Student: The target is a response regulator from Nostoc, with this sequence: MPIPNTSTLEGLRVLVVDDDLDSCTWMTCLLEFYGIEVHSTFTVHQALATFVELRPDLVLSDIAMPGEDGYSLLRQIRQIEDRLDKSTPVIAVTGLGKLEARFSKLQARFDQWLLKPVDIDELIRAIAHLTGRSILISELTSSY

The binder is an antibody Fv, which starts as: VH: QVQLQESGPGLVKPSETLSLTCTVSGFSIDDYTWHWVRQAPGKGLEWLGVIFGGRLTKYNTPFTSRLTISVDTSKNQFSLKLSSVTAADTAVYYCARRSERTVSHWGQGTLVTVSS VL: EIVLTQSPDFQSVTPKEKVTITCRASQSVSYLLHWYQQKPDQSPKLLIKHASTLASGIPSRFSGSGSGTDFTLTINSLEAEDAATYYCQQLSFMRMTFGQGTKLEIK

Co-folded model of the target and the binder:
């Protein structure tokens, strides 16, 4: 499926948070196909520092990370944003699946929740929806 | 270790479709981006396009209407089809693997001649 | 679209001399500019990645410099085996482009 040379997502800045280098690399390649400026970080500490400096249009975070997790990241982002009267979309990406998602009231604080392995069209639709962009049918892979 | 090998017909008639396959060993085709690059005799390197995740493609602007890049995961192969060829499409065709924004691995190249 | 323009297109040089090849990008590519050597009937070979980092197995007589839009490949003491065509390359947003090439011949 060819991705158009110009995408409706072009120019968005996305912060990716995942402790796994291969996952960050995969996500960077994917999002760059859509003209998204990607910044990858591997810990909650790095992500918070980058969040403040970059002021991304969207955060894409894994939940299960060594040390602090994606719930801790979300909480701290919201604390920062309470002082700034802003609300940056945060998408959770997790391999821990439905069980963790069903039992955590913190799930409701994420703007969207995606299961690994990530469905490309679902992710692109979520990013478009949460950033106020319209996605074209030609920008979708038609799934598997 | 990673190896790439191009295969396909060396001669294609004008107006027909040029079709090449790159066989990859040492890496899963699903893991990275895979590129086609060509070089007309005596000319420079020309990027044709890329495939990622077996599904997402981008093509160099002059080729967007004629080029298709696809993957056969079961054979660990990716392919190029270039329709409506002319003599200007005569070139050595390389398949290539990207690493860190460079081309880390090149195939040996295969000459395709477009002639009646 | 990022266009890479090399200079010169062709150069005939004496062994042991210093050779400088330039590459200019139409837009900034930061330090993400790479150099390849291609000998006749061979696939290109990576020489320099990220403007200045030698690829594995490349002799130290090769060096690279620059950032942004202006980049230089230098061969400090040219060897006969360095007769080849040299290309700069960049990759941005999954789109790859090459310079037009610089052919070096040894006299």
């Amino acid at each position: 499926m060819p991705i158009p040379n110009t995408s409706t997502l072009e120019g968005l800045r996305v912060l990716v948070v995942d402790d796994d280098l291969d996952s960050c690399t995969w996500m960077t390649c994917l999002l760059e196909f859509y003209g998204i400026e990607v910044h990858s970080t591997f810990t909650v500490h790095q992500a918070l520092a980058t969040f403040v400096e970059l002021r991304p249009d969207l955060v894409l975070s894994d939940i299960a990370m060594p040390g602090e997790d994606g719930y801790s990241l979300l909480r701290q982002i919201r604390q920062i944003e309470d002082r700034l009267d802003k609300s940056t979309p945060v998408i959770a990406v997790t391999g821990l699946g439905k069980l963790e998602a069903r039992f955590s009231k913190l799930q409701a604080r994420f703007d969207q929740w995606l299961l690994k392995p990530v469905d490309i069209d679902e992710l692109i639709r979520a990013i478009a929806h949460l950033t106020g962009r319209s996605i074209l049918i030609s920008e979708l892979t038609s799934s598997y | 270790q990673v190896q790439l090998q191009e295969s396909g017909p060396g001669l294609v008639k004008p107006s027909e479709t040029l079709s090449l396959t790159c066989t990859v060993s040492g890496f899963s085709i699903d893991d990275y981006t895979w590129h086609w690059v060509r070089q007309a005799p005596g000319k420079g390197l020309e990027w044709l396009g890329v495939i990622f995740g077996g599904r997402l493609t981008k093509y160099n602007t002059p080729f967007t209407s004629r080029l298709t890049i696809s993957v056969d995961t079961s054979k660990n192969q990716f392919s190029l089809k270039l329709s409506s060829v002319t003599a200007a499409d005569t070139a050595v065709y390389y398949c290539a693997r990207r690493s860190e924004r460079t081309v880390s691995h090149w195939g040996q190249g295969t000459l395709v001649t477009v002639s009646s | 679209e990022i266009v890479l323009t090399q200079s010169p297109d062709f150069q005939s040089v004496t062994p042991k001399e210093k050779v400088t090849i330039t590459c200019r990008a139409s837009q900034s590519v930061s330090y993400l500019l790479h150099w390849y050597q291609q000998k006749p009937d061979q696939s290109p070979k990576l020489l320099i990645k990220h403007a200045s980092t030698l690829a594995s197995g490349i002799p130290s007589r090769f060096s690279g410099s620059g950032s942004g839009t202006d980049f230089t490949l230098t061969i400090n003491s040219l060897e006969a085996e360095d007769a080849a065509t040299y290309y700069c390359q960049q990759l941005s947003f999954m789109r790859m482009t090459f310079g037009q090439g610089t052919k070096l011949e040894i006299k």

Where do they meet?

Tutor: The site includes a helical stretch of the target from L21 to F33, its N-terminal residues M1 to N5, a loop and strand from G35 to F42, and P117, I120 and T141. All structures and binding outcomes here are computed predictions, not measurements. Numbering is sequential along each chain, with antibody residues marked VH or VL and target residues left without a chain label.

Student: What happens with VH F52L and VH R55E together, both in CDR-H2?

Tutor: VH F52 rests against W26, C29, L30 and F33, while VH R55 hydrogen-bonds to T141 and, backbone to backbone, to M1. Predicted binding is much weaker. No reliable pose emerges, so contacts cannot explain the drop, and neither mutation can be blamed individually.

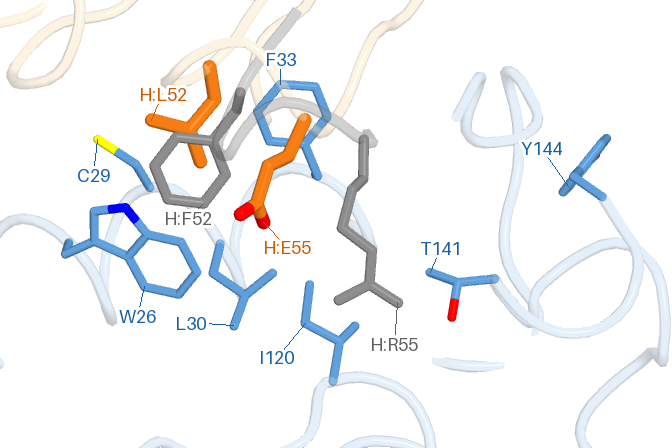
VH F52L and VH R55E near W26, F33 and T141, with old side chains gray, new ones orange and target residues blue. In every panel, a dashed line is a polar contact in that particular model; a bond that most other predictions lack is treated as absent in the text.

Student: And VH V50L?

Tutor: VH V50, also in CDR-H2, touches F33. This candidate is strongly disfavored by the calculation and has no dependable pose. Leucine is hydrophobic too, so the trouble may be its extra length or different branching.

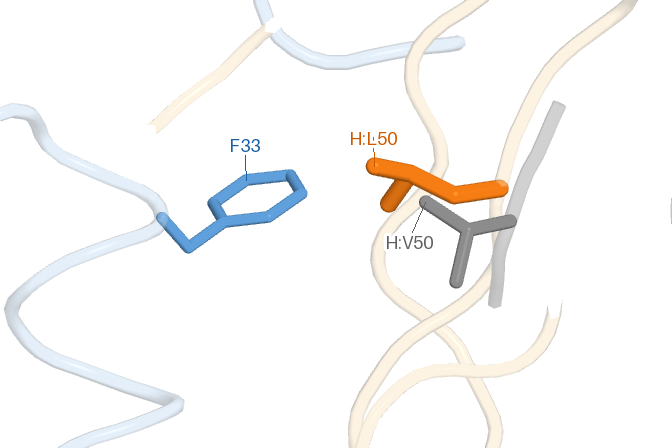
VH V50L beside target F33.

Student: What does VL M94Y do in CDR-L3?

Tutor: The methionine lies against C29 and F33. Predicted binding is improved, and this becomes the parent sequence, on which further mutations are made. Tyrosine keeps the F33 contact and hydrogen-bonds to the N5 backbone, so a ring with a polar tip seems to suit this spot. Elsewhere, VH R98 gains a salt bridge with E32 and VH Y32 meets T25, although VL R95 loses its bond to N5.

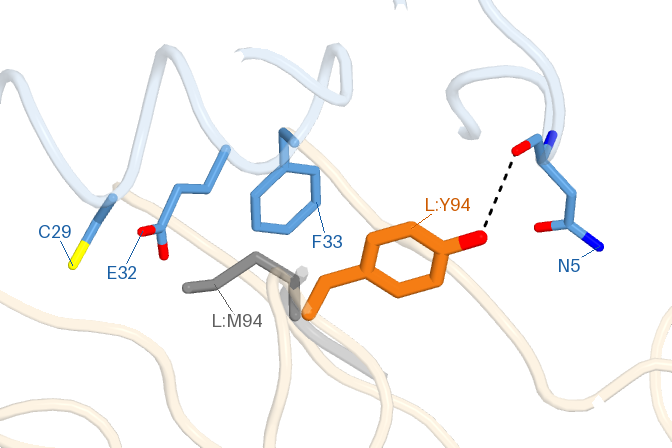
VL M94Y among target N5, C29, E32 and F33.

Student: How about VH F52L with VH R101I?

Tutor: VH F52 covers the hydrophobic patch around W26 and F33. VH R101, in CDR-H3, forms a salt bridge with E32 and a hydrogen bond to the V38 backbone. The pair is predicted to destabilize the complex severely, leaving no trustworthy pose. An isoleucine side chain can make neither polar interaction, a plausible cause that this candidate does not isolate.

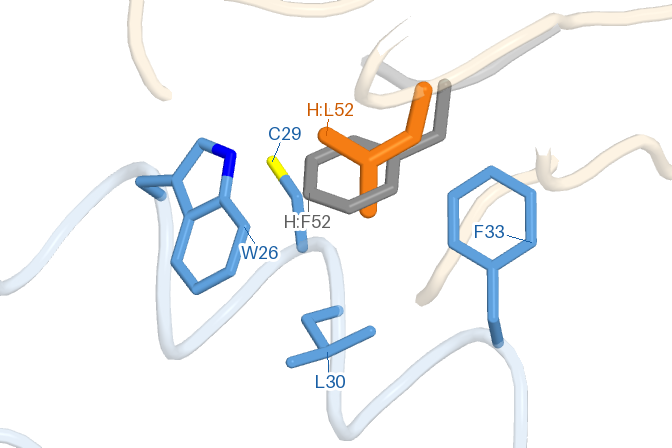
VH F52L with target W26, C29, L30 and F33.

Student: What about VH L56K?

Tutor: That CDR-H2 leucine nestles among I3, F33 and T141. Predicted binding is greatly reduced, and the antibody cannot be placed with confidence. Burying a charge in such largely nonpolar surroundings is probably costly.

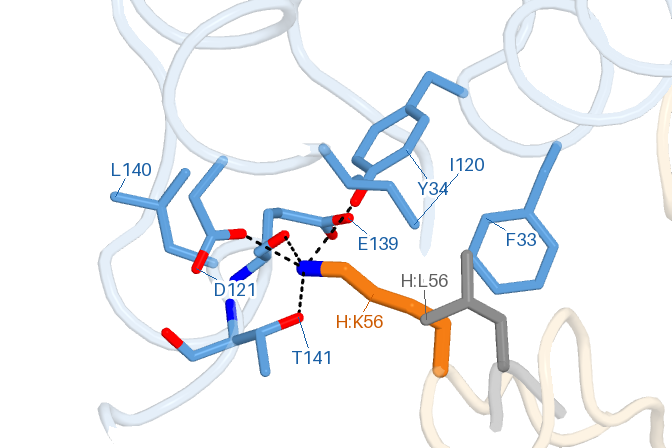
VH L56K with nearby target residues, including F33, I120 and T141.

Student: And VH D31L with VH T33P, in CDR-H1?

Tutor: VH D31 has no consistent contact, and VH T33 touches C29. Predicted binding is much stronger, so both mutations enter the parent sequence. Proline lies against T25, W26 and C29, while leucine only grazes W26 and I120. VH F27 and VH Y32 now reach D22, the latter with a hydrogen bond, though CDR-H2 gives up some contacts with I3 and the F33 backbone. Proline may hold the loop in a shape that fits the helix, and removing an aspartate may ease the approach to acidic D22, but their contributions cannot be separated.

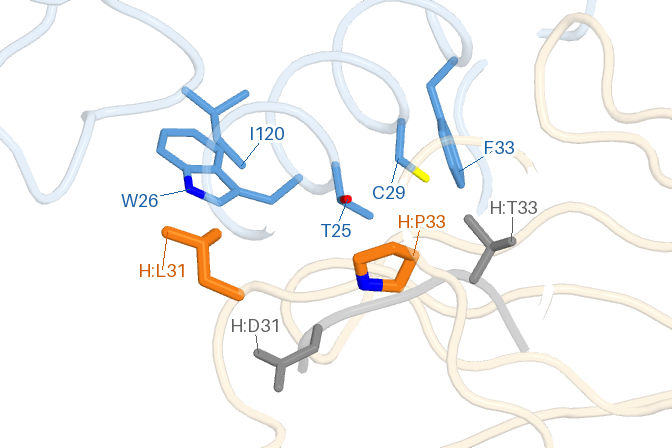
VH D31L and VH T33P near target T25, W26, C29 and I120.

Student: How does VL R95P fare?

Tutor: This CDR-L3 arginine has no persistent target contact in the parent sequence. Predicted binding is reduced. Proline touches N5, but the pose shifts: CDR-H2 gains contacts near the target's N-terminus, while VH F27 and VH Y32 lose D22. A change in loop shape may be tilting the antibody away from that end of the helix.

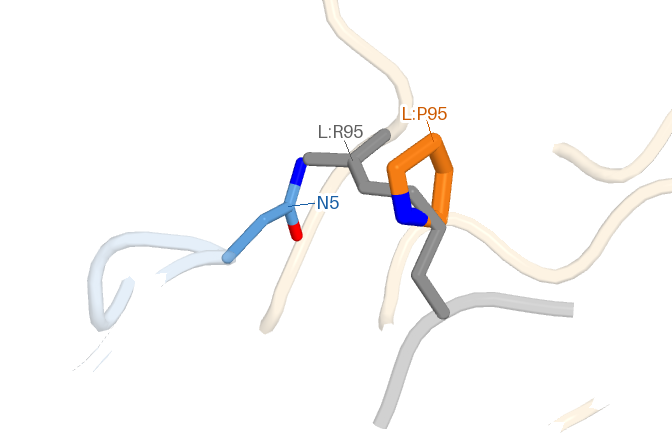
VL R95P near target N5, with the old binder overlaid on the new pose.

Student: What of VH S99F, in CDR-H3?

Tutor: The serine just brushes L21 and T25. The calculation strongly disfavors the mutation. Phenylalanine finds no steady partner, and CDR-H1 loses packing against D22 and T25, suggesting that the bulky ring disturbs the neighboring loop.

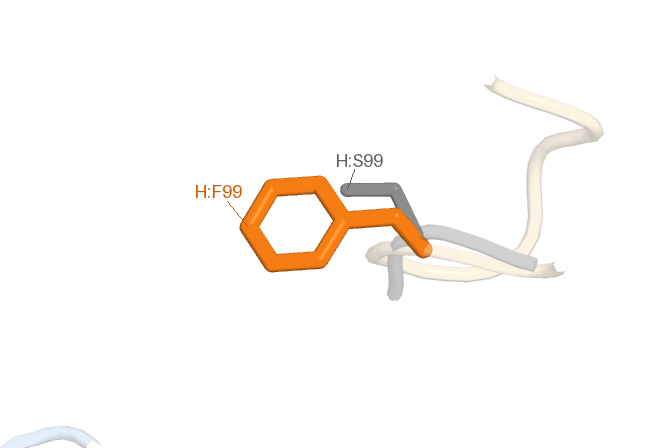
VH S99F, with the old binder superimposed on the new pose.

Student: What does VH F52L do by itself?

Tutor: The phenylalanine still contacts W26, C29, L30 and F33. The mutation is predicted to stabilize the complex and joins the parent sequence. Leucine keeps the same partners, and VH P33 loses W26, so the contacts offer no clear reason. The earlier drops may therefore stem from VH R55E and VH R101I, although the parent sequence has changed since those candidates.

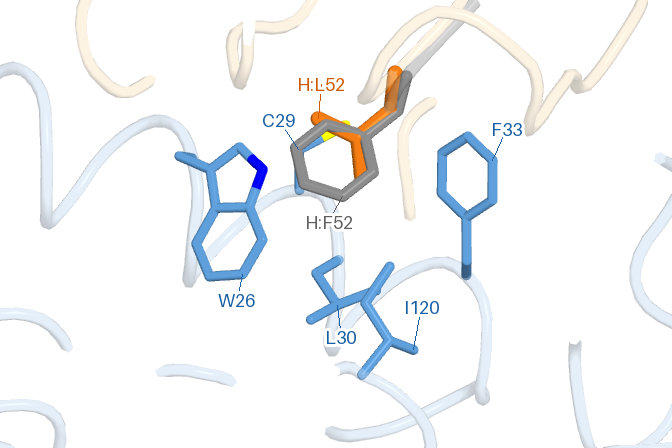
VH F52L amid target W26, C29, L30, F33 and I120.

Student: And VH V50W with VH K58R?

Tutor: Both original CDR-H2 residues touch F33, and VH K58 also hydrogen-bonds to the backbone of I3 and P4. Predicted binding is far weaker. Tryptophan reaches C29 as well as F33, arginine bonds to the F33 backbone instead, and VL Y94 loses its E32 hydrogen bond and F33 packing. Crowding by tryptophan would fit the VH V50L result, though the pair does not prove it.

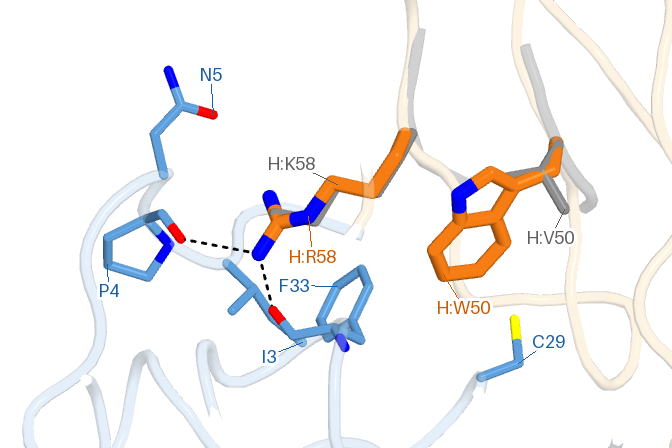
VH V50W and VH K58R near target I3, P4, C29 and F33.

Student: What about VH L31F with VL F93S?

Tutor: VH L31 lightly touches W26 and P117, whereas VL F93, in CDR-L3, lies across G35, I36 and E37. Predicted binding is sharply reduced. The new VH phenylalanine only skims W26, and the serine hardly reaches E32. CDR-H2 gains hydrogen bonds, but some packing on D22, T25 and F42 disappears. Losing the VL ring's broad contact may be responsible, though the VH mutation could contribute.

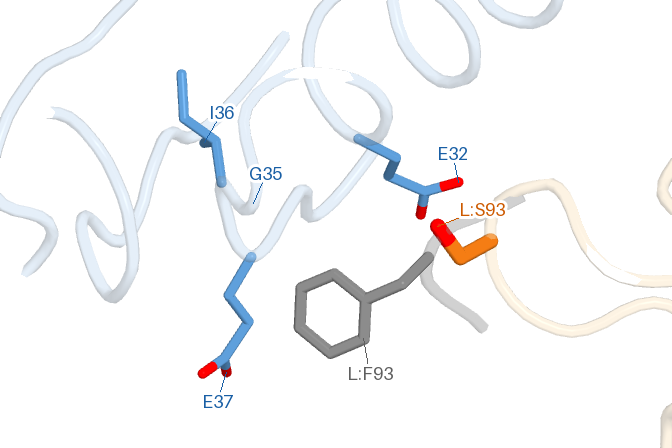
VL F93S beside target E32, G35, I36 and E37.

Student: How do VH V50H and VH R55H behave together?

Tutor: VH V50 sits against F33, and VH R55 both touches and hydrogen-bonds to M1 and T141. This candidate is predicted to destabilize the complex greatly. VH H50 meets C29 instead of F33, and VH H55 retains only a glancing contact with T141. Contacts with I3, P4 and F42 are lost elsewhere. Either histidine could be loosening the fit of CDR-H2.

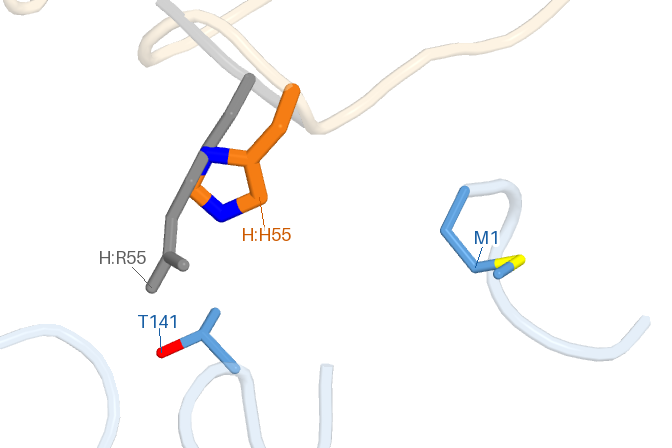
VH R55H with target M1 and T141.

Student: And VH K58R with VH E100G?

Tutor: VH K58 contacts I3, P4 and F33. VH E100, in CDR-H3, touches F42 and bonds to T25 through its own backbone. Predicted binding is essentially unchanged, so the parent sequence stays. Arginine keeps the lysine's contacts and adds a bond to the F33 backbone, while glycine keeps the T25 bond but loses F42. Elsewhere, a bond to W26 appears and the VH R97 salt bridge with D22 goes, so gains and losses may cancel. This also casts more suspicion on VH V50W in the earlier pair.

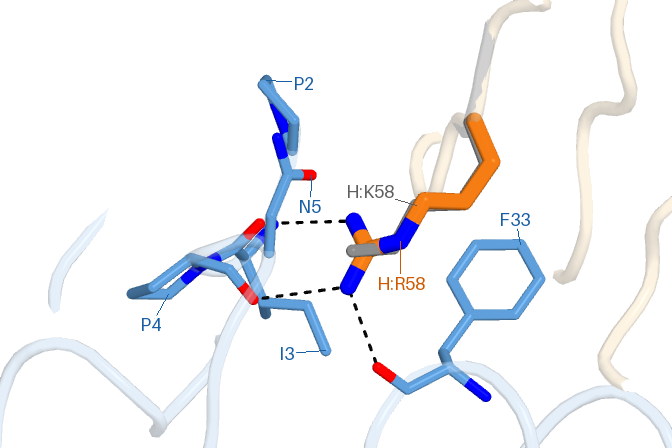
VH K58R near target I3, P4, N5 and F33.

Student: What does VH L52M give?

Tutor: The leucine meets W26, C29, L30 and F33. The calculation has no real preference, and leucine is retained. Methionine reaches the same residues, with some contacts traded nearby, so this patch seems to accept more than one hydrophobic shape.

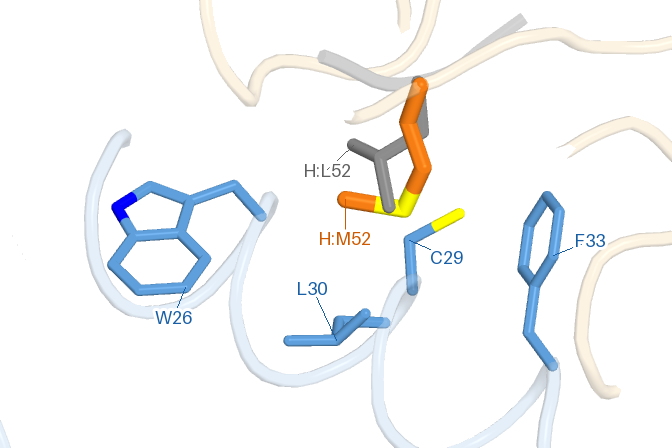
VH L52M against target W26, C29, L30 and F33.

Student: What about VH P33I with the reversion VL Y94M?

Tutor: VH P33 rests on T25 and C29. VL Y94 now touches E32 and F33, and its backbone hydrogen-bonds to E32. Predicted binding is much weaker. Both replacements still make packing contacts, with isoleucine adding W26 and methionine C29, but that hydrogen bond is gone. VH F27 also loses D22, VH Y32 loses T25, and VH V50 loses F33. Proline, tyrosine or both may help position their neighbors.

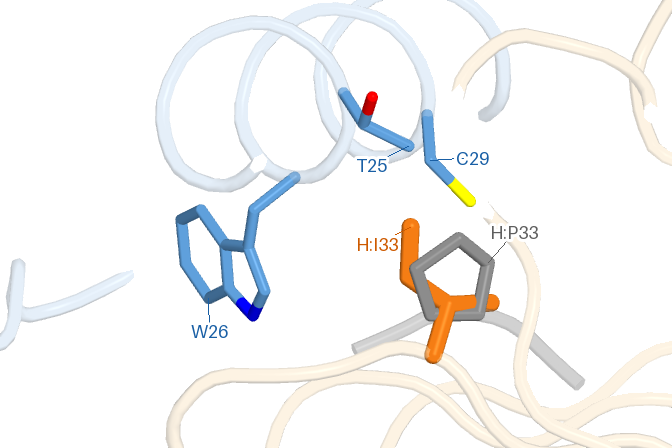
VH P33I beside target T25, W26 and C29.

Student: And VH E100F?

Tutor: The glutamate has its F42 contact and backbone bond to T25. Predicted binding is about the same, and the mutation is not kept. Phenylalanine preserves both interactions and also reaches C24, T28 and S40, so added contact need not bring a gain. Together with the glycine candidate, this suggests that the side chain here matters little.

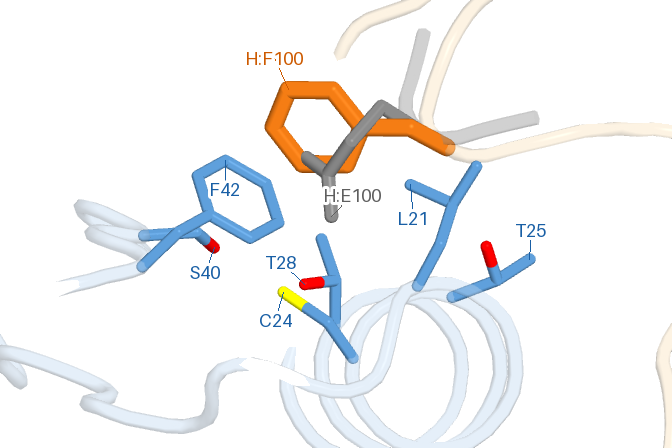
VH E100F among target C24, T25, T28, S40 and F42.

Student: How does VL F93H compare?

Tutor: The phenylalanine spans G35, I36 and E37. Histidine is neither favored nor disfavored to any clear degree, and the parent sequence stands. It makes only light contact with E32, G35 and I36, so close packing here appears dispensable. Perhaps a ring suffices where serine does not, or perhaps VH L31F drives the drop in that earlier pair.

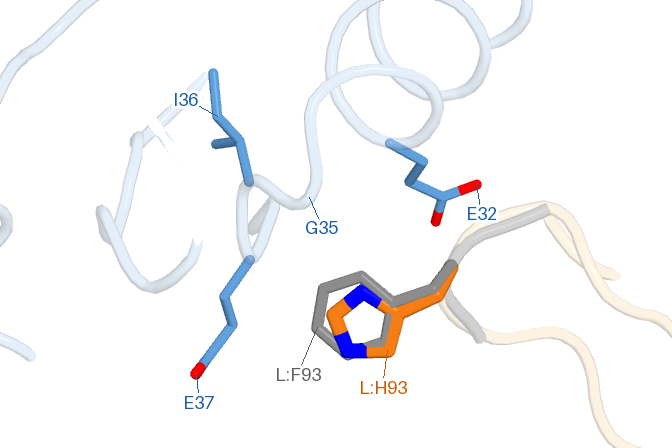
VL F93H near target E32, G35, I36 and E37.

Student: Which design comes out best overall?

Tutor: The one carrying VH D31L, VH T33P, VH F52L and VL M94Y. Its predicted binding is much stronger than the starting design's, and its interface is modelled with confidence: VH: QVQLQESGPGLVKPSETLSLTCTVSGFSIDLYPWHWVRQAPGKGLEWLGVILGGRLTKYNTPFTSRLTISVDTSKNQFSLKLSSVTAADTAVYYCARRSERTVSHWGQGTLVTVSS VL: EIVLTQSPDFQSVTPKEKVTITCRASQSVSYLLHWYQQKPDQSPKLLIKHASTLASGIPSRFSGSGSGTDFTLTINSLEAEDAATYYCQQLSFYRMTFGQGTKLEIK

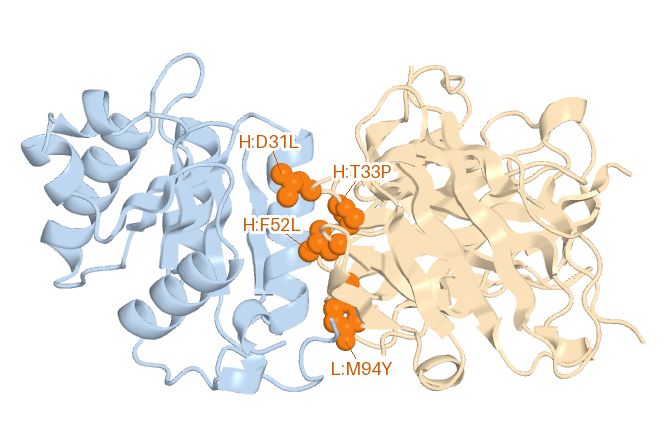
The whole final complex, with the target pale blue, the binder pale orange and side chains that differ from the start as orange spheres.

Student: So what does this target want from a binder?

Tutor: The predictions favor well-fitted nonpolar side chains over the helix face formed by W26, C29, L30 and F33. That means a small valine at VH 50, leucine or methionine at VH 52 and leucine at VH 56, with tyrosine at VL 94 beside E32 and F33. They also favor VH L31 and VH P33 as a pair, in a loop that brings VH F27 and VH Y32 onto D22.

Around that core, the preferred design meets the target's acids with arginines: VH R97 at D22, and VH R98 and VH R101 at E32. VH R55 and VH K58 hydrogen-bond to the N-terminal backbone, and arginine appears acceptable at VH 58, though none of these basic residues is mutated alone. There is more freedom at VH 100, whose hydrogen bond uses its backbone, and VL 93 takes phenylalanine or histidine.

The calculations argue against larger residues at VH 50, lysine at VH 56, a bulky ring at VH 99 and proline at VL 95. With less certainty, because the evidence comes from paired mutations, they also discourage replacing VH R55 or VH R101, or putting serine at VL 93.